Substitutions in a nanobody against a DUF1905 domain-containing protein

The starting design is a nanobody (VHH) modelled with all three CDR loops against a DUF1905 domain-containing protein from Parasphingorhabdus. Every structure and binding effect described here is computed, and none has been measured.

Target sequence: MSNHAYMITNELWTWTSENRRGNYHFLSVPDDIEKEIRTHAAVRRLELGLPTKRGWGAVKVEATIGKTVWQTSMFPGIDENAYVLPVKASVRKAEGIVVGNKVSCKLELL

Starting nanobody: DVQLQASGGGSVQAGGSLRLSCVASQNGVFDHNVGWYRQVPGSQRERVALIFLDAIDYAGSVEGRFTISRDNAKNSIYLQMNNLKPEDSAVYYCRAKYGGTYWGQGTQVTVSS

Here is the predicted structure of the unmutated complex.
Amino acid sequence: MSNHAYMITNELWTWTSENRRGNYHFLSVPDDIEKEIRTHAAVRRLELGLPTKRGWGAVKVEATIGKTVWQTSMFPGIDENAYVLPVKASVRKAEGIVVGNKVSCKLELL
Amino acid sequence: DVQLQASGGGSVQAGGSLRLSCVASQNGVFDHNVGWYRQVPGSQRERVALIFLDAIDYAGSVEGRFTISRDNAKNSIYLQMNNLKPEDSAVYYCRAKYGGTYWGQGTQVTVSS
Repeated sequence: MSNHAYMITNELWTWTSENRRGNYHFLSVPDDIEKEIRTHAAVRRLELGLPTKRGWGAVKVEATIGKTVWQTSMFPGIDENAYVLPVKASVRKAEGIVVGNKVSCKLELL
Repeated sequence: DVQLQASGGGSVQAGGSLRLSCVASQNGVFDHNVGWYRQVPGSQRERVALIFLDAIDYAGSVEGRFTISRDNAKNSIYLQMNNLKPEDSAVYYCRAKYGGTYWGQGTQVTVSS
């Protein structure tokens, strides 16, 4: 595939808001992979004649864990944390993964 | 270049209210990861309120008294601060992560007992 695919393998972790009961599950995106994906997205935007700085917060990706493929975005993490990839409940249930598992995920720029 | 402009600080008696505002120079800056932080001299800057994706989170010391909100039409976020206490006195900073990390210049809040 000439469309570049990125592989990450990290521990699934959870964030719960202190006093609100919101709960998210994330894979951290290593800094080098995050920079490569954002650079690829910026180059593609330049090639299309689009502003390179607009839309810089979130990057739309197709993610694959095991047999499950879904579309999502990677987002800037809280405080000084790396970019994060949310892993929704349907994916976690389908692949039988829980907090603390090391999870391999393929990312492709959309 | 992204610029954040904070305002709304001032002096108030304990039990009073203030509303802080932060305006971004560009659209989309406040979409995903925005917050209010505060700092007293000699201490580390601490997070007070956060909008992260669809979740809102508050420091325990302000829970129930402070409300963060966002107005996309005005490229602005706000912090409504009710029932203010002397320990809330600080310089308040807005922050957004949008490709990079951007901070407002700060606005002083002073609460007298």

Residues are numbered sequentially along each chain, without an antibody numbering scheme. In CDR1, His32 rests on target Gly57, Ala58 and Phe75, and Asn33 hydrogen-bonds to the backbone of target Pro76 and Gly77. CDR2 covers a largely aromatic patch formed by target Trp15, Tyr24, Phe26, Phe75 and Ile78. Framework Arg47 and CDR3 Arg95 form salt bridges with target Asp79, while CDR3 Lys97 and Tyr98 bond to the backbone of target loops.

Each mutant is made from, and compared with, the template: the best design up to that point.

1. Q: What does p.Tyr98Gly do in CDR3? A: It is predicted to strengthen binding, and the mutant becomes the template. Tyr98 hydrogen-bonds to the backbone of target Gly55, whereas Gly98 only grazes target Trp56, Gly57, Pro76 and Tyr83. Binder Val29 gains packing on target Trp56, though Arg95 loses its salt bridge to target Glu80. Removing the ring may let the nanobody settle closer to the Trp56 loop.

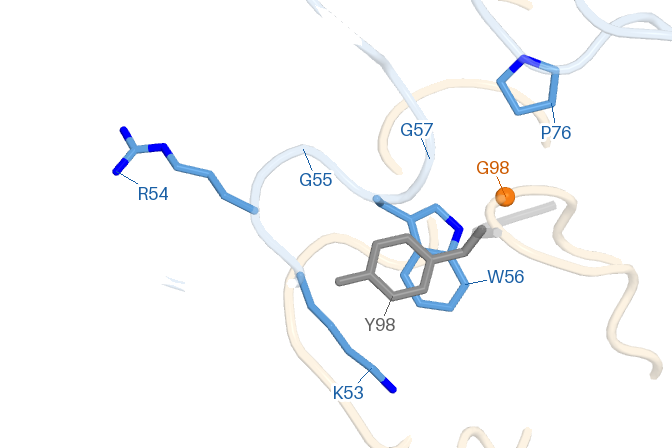
Close-up of p.Tyr98Gly near target Gly55, Trp56, Gly57 and Pro76, with the old side chain in gray, the new in orange and target residues in blue. Dashes in these pictures mark polar contacts in a single prediction; the text counts only contacts that most of the models share.

2. Q: How does p.Asp57Leu in CDR2 fare? A: The mutant is predicted to bind more weakly and is set aside. Asp57 packs against target Trp15 and Glu18 and hydrogen-bonds to the Glu18 backbone. Leucine keeps only the Trp15 contact, and binder Asp54 loses a hydrogen bond to target Tyr24. These losses apparently outweigh any relief from separating two negative charges.

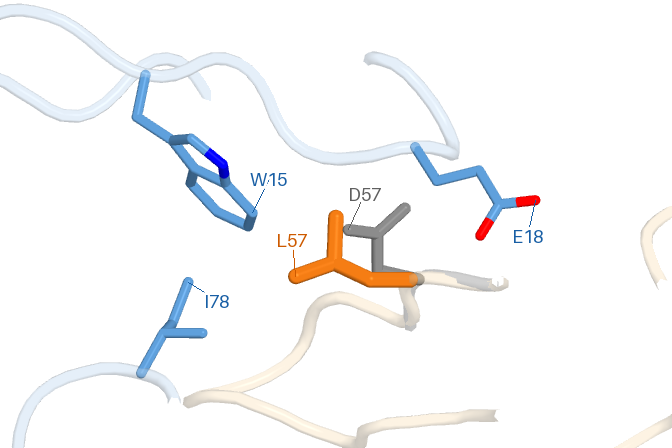
p.Asp57Leu beside target Trp15, Glu18 and Ile78, with the old binder overlaid on the new pose.

3. Q: What follows from p.Gly28Tyr in CDR1? A: The substitution is computed to be favorable and joins the template. Gly28 hardly reaches target Trp56. Tyr28 packs on both Trp56 and target Lys53, and its backbone hydrogen-bonds to Trp56. An aromatic ring suits an indole and a lysine's long hydrocarbon stem, which probably offsets the bond that binder Lys97 loses to target Asn81.

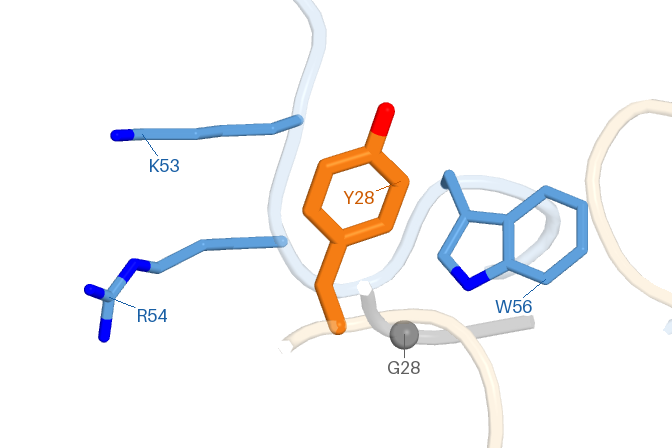
p.Gly28Tyr with target Lys53, Arg54 and Trp56.

4. Q: What is the effect of p.His32Tyr/p.Asn33Thr/p.Arg95Lys, spanning CDR1 and CDR3? A: The set is predicted to boost binding and is carried forward. His32 packs on target Phe75; Tyr32 instead spreads over target Trp56, Gly57, Ala58 and Pro76 and bonds to the Ala58 backbone. Thr33 bonds to the backbone of target Pro76 and Gly77, where Asn33 reaches only Gly77. Lys95 gives up arginine's salt bridges to target Asp79 and Glu80. The broader CDR1 contact could explain the gain, but no substitution is tested alone.

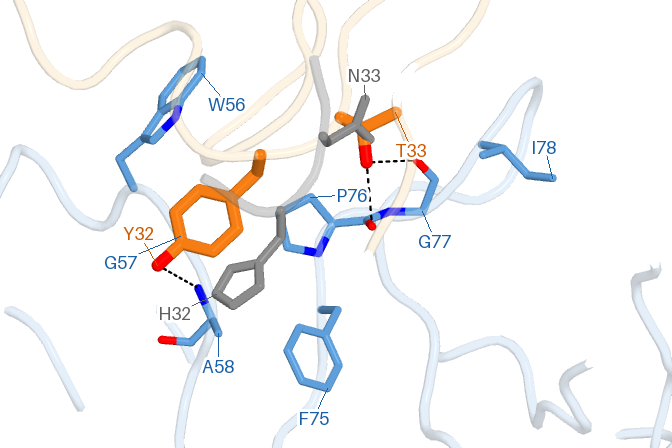
p.His32Tyr/p.Asn33Thr among target Trp56, Gly57, Ala58, Phe75, Pro76 and Gly77.

5. Q: How does CDR2 respond to p.Phe52Lys/p.Asp54Leu/p.Asp57Leu? A: This mutant underperforms badly in silico, so the template stands. No reliable pose emerges. In the template, Phe52 packs on target Trp15, Phe26, Gly77 and Ile78, Asp54 bonds to target Tyr24, and Asp57 bonds to target Glu18. A charge in the hydrophobic patch and the removal of two polar side chains may all contribute.

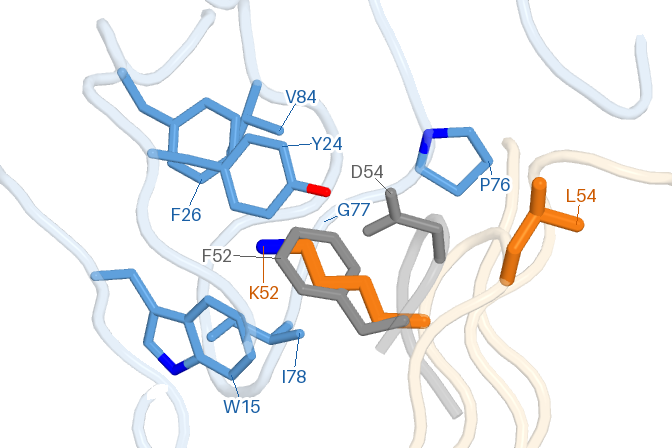
p.Phe52Lys/p.Asp54Leu near target Trp15, Tyr24, Phe26 and Ile78, with the mutant overlaid on the template's pose.

6. Q: What happens with p.Tyr28Asp in CDR1? A: It is predicted to diminish binding, and Tyr28 stays. Asp28 retains the backbone hydrogen bond to target Trp56 but loses the packing on Trp56 and target Lys53, and no salt bridge to that lysine appears. The ring's surface therefore seems to matter in its own right.

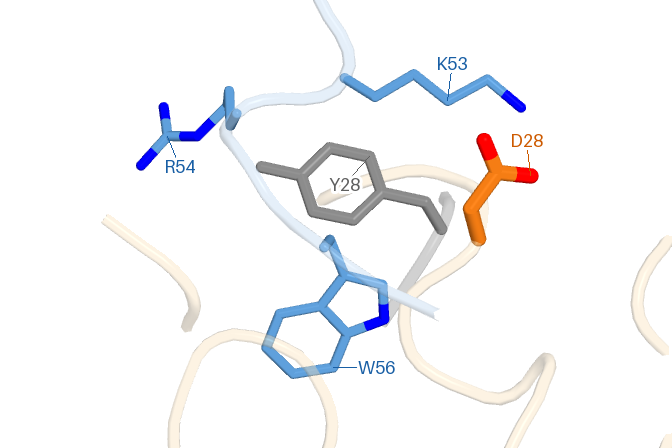
p.Tyr28Asp with target Lys53, Arg54 and Trp56.

7. Q: How does p.Tyr28Pro/p.Gly98Thr/p.Gly99Phe, in CDR1 and CDR3, compare? A: The combination is computed to be strongly unfavorable and is dropped. Pro28 still packs on target Lys53, but both it and binder Val29 lose their hold on target Trp56. Thr98 bonds to the backbone of target Gly55, replacing Gly98's backbone bonds to target Gly57 and Tyr83. Phe99 packs on and bonds to the target's helical Arg38, which Gly99 only brushes. The new contacts seem a poor trade, though the blame cannot be divided.

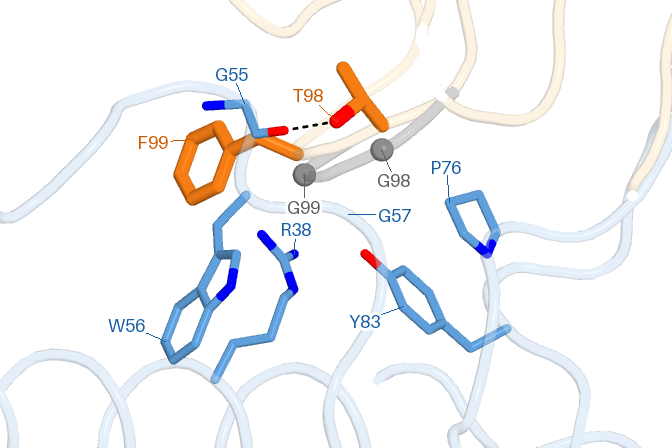
p.Gly98Thr/p.Gly99Phe near target Arg38, Gly55, Trp56, Gly57 and Tyr83.

8. Q: What comes of p.Phe52His in CDR2? A: The mutant is predicted to bind much more weakly, and Phe52 is retained. His52 keeps the contacts with target Trp15, Gly77 and Ile78 but misses target Phe26. Binder Lys97 also leaves Ile78, and Gly98 loses its backbone bond to target Gly57. A smaller, more polar ring probably fills this hydrophobic site less well.

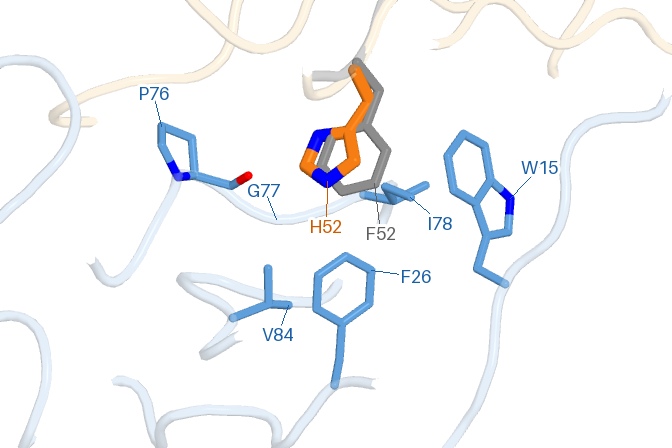
p.Phe52His among target Trp15, Phe26, Gly77 and Ile78.

9. Q: What does p.Thr33Trp/p.Gly99Phe do in CDR1 and CDR3? A: The pair is predicted to weaken binding sharply and is not kept. The model cannot place this mutant with confidence. In the template, Thr33 lies close enough to bond to the backbone of target Pro76 and Gly77, and Gly99 skims target Arg38, Gly55, Trp56 and Tyr83. A large ring could crowd either spot.

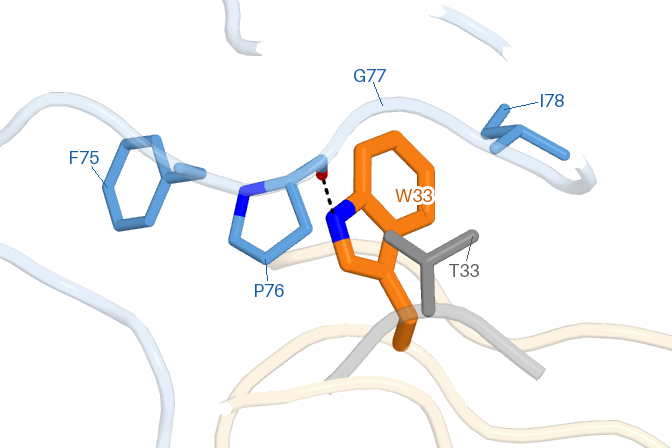
p.Thr33Trp beside target Phe75, Pro76, Gly77 and Ile78.

10. Q: What about p.Gly99Leu alone in CDR3? A: It is computed to be highly unfavorable, leaving the template unchanged. Leu99 packs on target Trp56, which glycine merely grazes, and its backbone bonds to target Arg38. However, binder Tyr28 loses its backbone bond to Trp56 and Val29 loses its packing there. The added bulk appears to disturb CDR1's grip, a reading consistent with both Phe99 mutants.

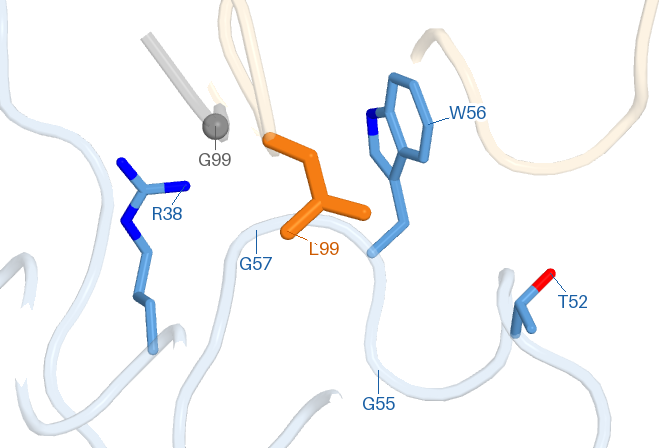
p.Gly99Leu with target Arg38, Gly55, Trp56 and Gly57.

11. Q: How does CDR3 respond to p.Lys97Ala/p.Tyr102His? A: Binding is predicted to weaken greatly, and neither substitution is adopted. The mutant has no dependable pose. In the template, Lys97 packs on target Gly77 and Ile78 and bonds to the backbone of target Asp79 and Asn81, while Tyr102 packs on target Trp56. Shortening both side chains may remove support from two target loops at once.

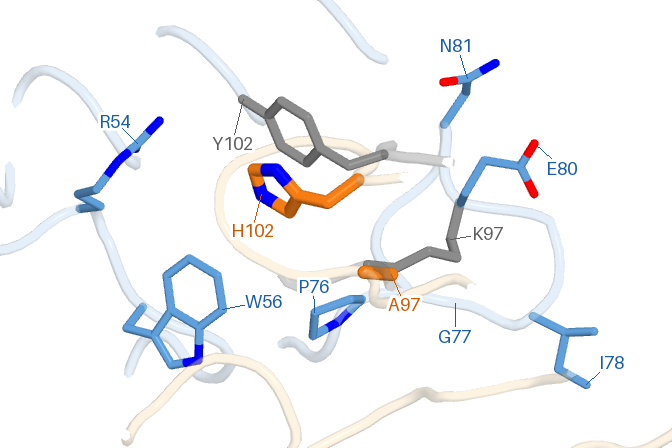
p.Lys97Ala/p.Tyr102His near target Trp56, Gly77, Ile78 and Asn81.

12. Q: What is the effect of p.Ala55Asn/p.Lys97Met, in CDR2 and CDR3? A: This mutant outperforms the template in silico and replaces it. Asn55 keeps alanine's packing on target Trp15, adds target Ser17, and bonds to target Tyr24 as binder Asp54 lets go of it. Met97 preserves lysine's packing on target Gly77 and Ile78 without the bonds to target Asp79 and Asn81. A long, uncharged chain may suit that spot, but either substitution could be responsible.

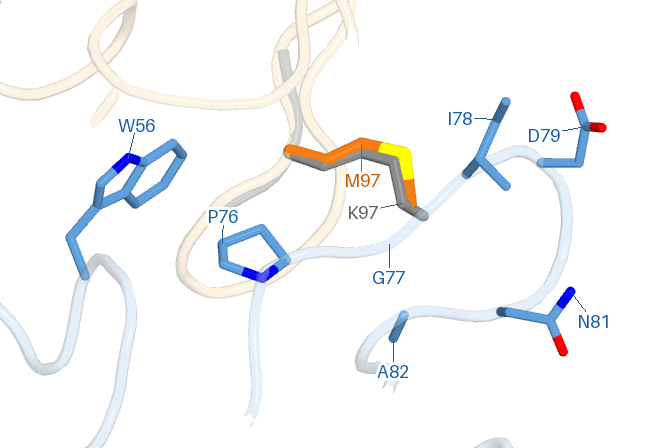
p.Lys97Met beside target Gly77, Ile78, Asp79 and Asn81.

13. Q: How does p.Tyr32Leu/p.Leu53Met/p.Met97Lys, across all three CDRs, fare? A: It is predicted to diminish binding severely and is discarded. Leu32 keeps only target Trp56 from tyrosine's broad footprint, and binder Tyr28 and Val29 lose their backbone bonds to that residue. Met53 covers target Tyr24, Phe26 and Phe75 just as leucine does. Lys97 regains its bond to target Asn81 but leaves target Ile78. The loosened CDR1 is a plausible cause, though position 32 is not tested alone.

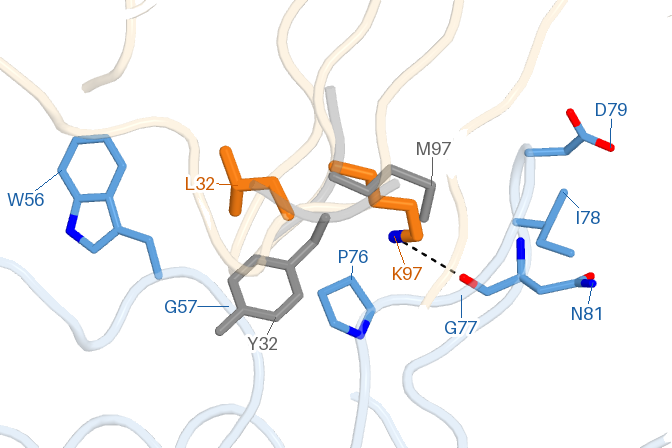
p.Tyr32Leu/p.Met97Lys near target Trp56, Gly57, Pro76, Gly77 and Asn81.

14. Q: What follows from p.Val29Arg/p.Ala96His/p.Gly100Ser, in CDR1 and CDR3? A: The mutant falls far short, underperforming the template in silico, and is set aside. Its placement is uncertain. In the template, Val29 packs on target Trp56 and bonds to it through the backbone, while Ala96 and Gly100 lightly touch the same residue. Three larger, more polar side chains may not fit around that indole.

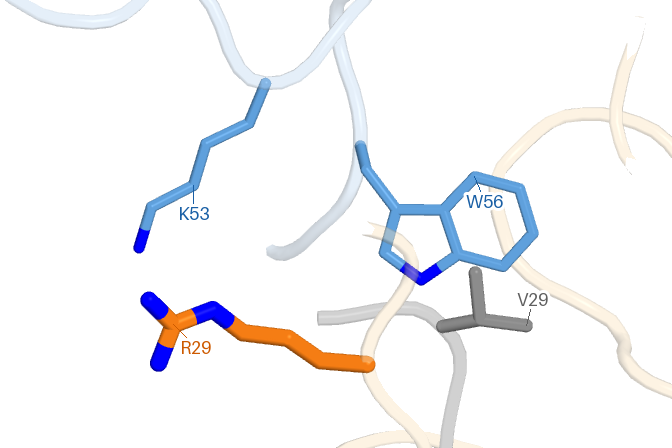
p.Val29Arg near target Lys53 and Trp56, with the mutant overlaid on the template's pose.

15. Q: What does p.Phe52Pro do in CDR2? A: It is predicted to weaken binding drastically, so Phe52 remains. No trustworthy pose is found. Proline lacks the reach to span target Trp15, Phe26, Gly77 and Ile78 as phenylalanine does, and it may also distort the binder's backbone. Together with the histidine result, this suggests a need for a large nonpolar ring.

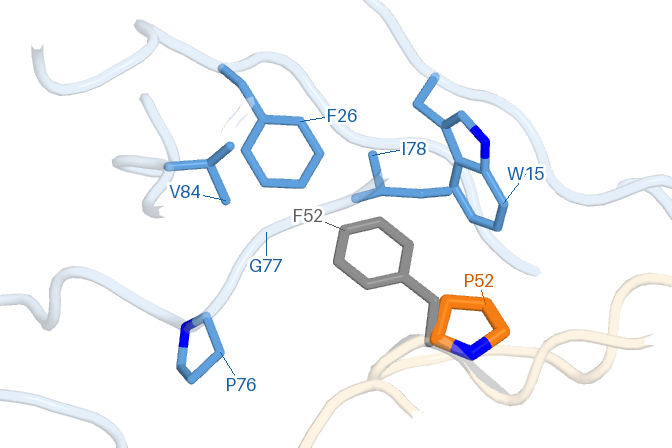
p.Phe52Pro among target Trp15, Phe26, Gly77 and Ile78, with the mutant overlaid on the template's pose.

16. Q: What happens with p.Leu50Asn/p.Gly98Ser, in CDR2 and CDR3? A: The pair is computed to be very unfavorable and is not carried forward. The model settles on no convincing arrangement. In the template, Leu50 packs on target Ile78, a poor partner for an amide, and Gly98's backbone bonds to target Gly57 and Tyr83. Even serine may hinder that close approach, but the two effects cannot be separated.

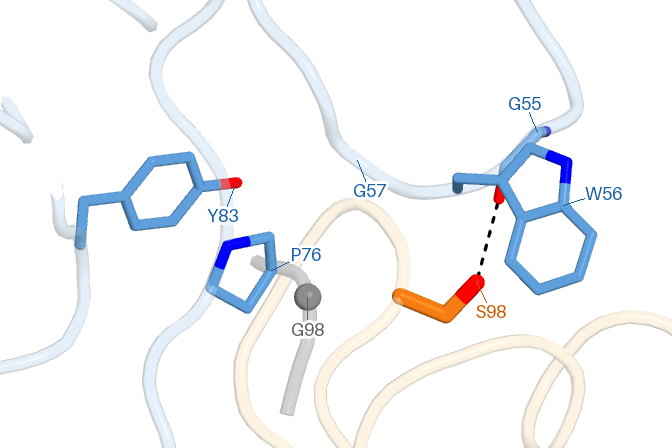
p.Gly98Ser near target Gly55, Trp56, Gly57, Pro76 and Tyr83.

17. Q: How does p.Ala96Ile/p.Gly99Trp in CDR3 compare? A: The mutant is predicted to bind far more weakly, and the template holds. Its pose is unresolved. The template's Ala96 and Gly99 both skim target Trp56, and Gly99 also lies near target Arg38, Gly55 and Tyr83. Crowding is a likely explanation, as with the other enlargements at position 99.

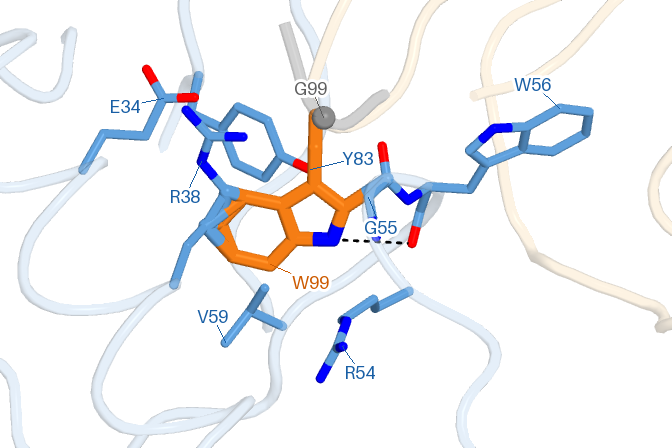
p.Gly99Trp near target Arg38, Gly55, Trp56 and Tyr83.

The best design overall is mutant 12, which carries p.Gly28Tyr/p.His32Tyr/p.Asn33Thr/p.Ala55Asn/p.Arg95Lys/p.Lys97Met/p.Tyr98Gly. It is predicted to bind much more tightly than the starting design, with a confidently modelled interface.

Final nanobody: DVQLQASGGGSVQAGGSLRLSCVASQNYVFDYTVGWYRQVPGSQRERVALIFLDNIDYAGSVEGRFTISRDNAKNSIYLQMNNLKPEDSAVYYCKAMGGGTYWGQGTQVTVSS

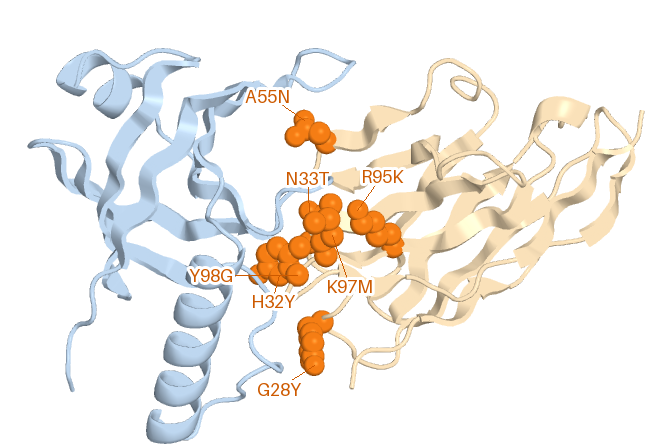
The whole final complex, with the target in pale blue, the binder in pale orange and side chains that differ from the start as orange spheres.

The predictions favor a binder that surrounds target Trp56 with aromatic and nonpolar side chains: Tyr28, Val29, Tyr32, Tyr102 and framework Val2. The ring at position 28 has the most direct support. Nearby, they favor glycine at binder positions 98 and 99, apparently to leave room for a close fit.

On the target's Trp15, Tyr24, Phe26 and Ile78 patch, they favor Phe52, flanked by hydrophobic Leu50 and Leu53. The polar rim suits hydrogen-bonding side chains, with Asp57 at target Glu18 and Asn55 at target Tyr24. Along the target loop from Pro76 to Asp79, the best model uses a small hydrogen-bonding Thr33, a long nonpolar Met97 and a salt bridge from Arg47. The preferences at positions 32, 33, 55 and 97 rest on combined substitutions and are less certain.

The predictions argue against bulk at binder positions 98 and 99, smaller or polar replacements for Phe52, loss of the ring at position 28, and trading Asp57's hydrogen bond for a hydrophobic side chain. New contacts are not expected to help when they come at the cost of CDR1's hold on target Trp56.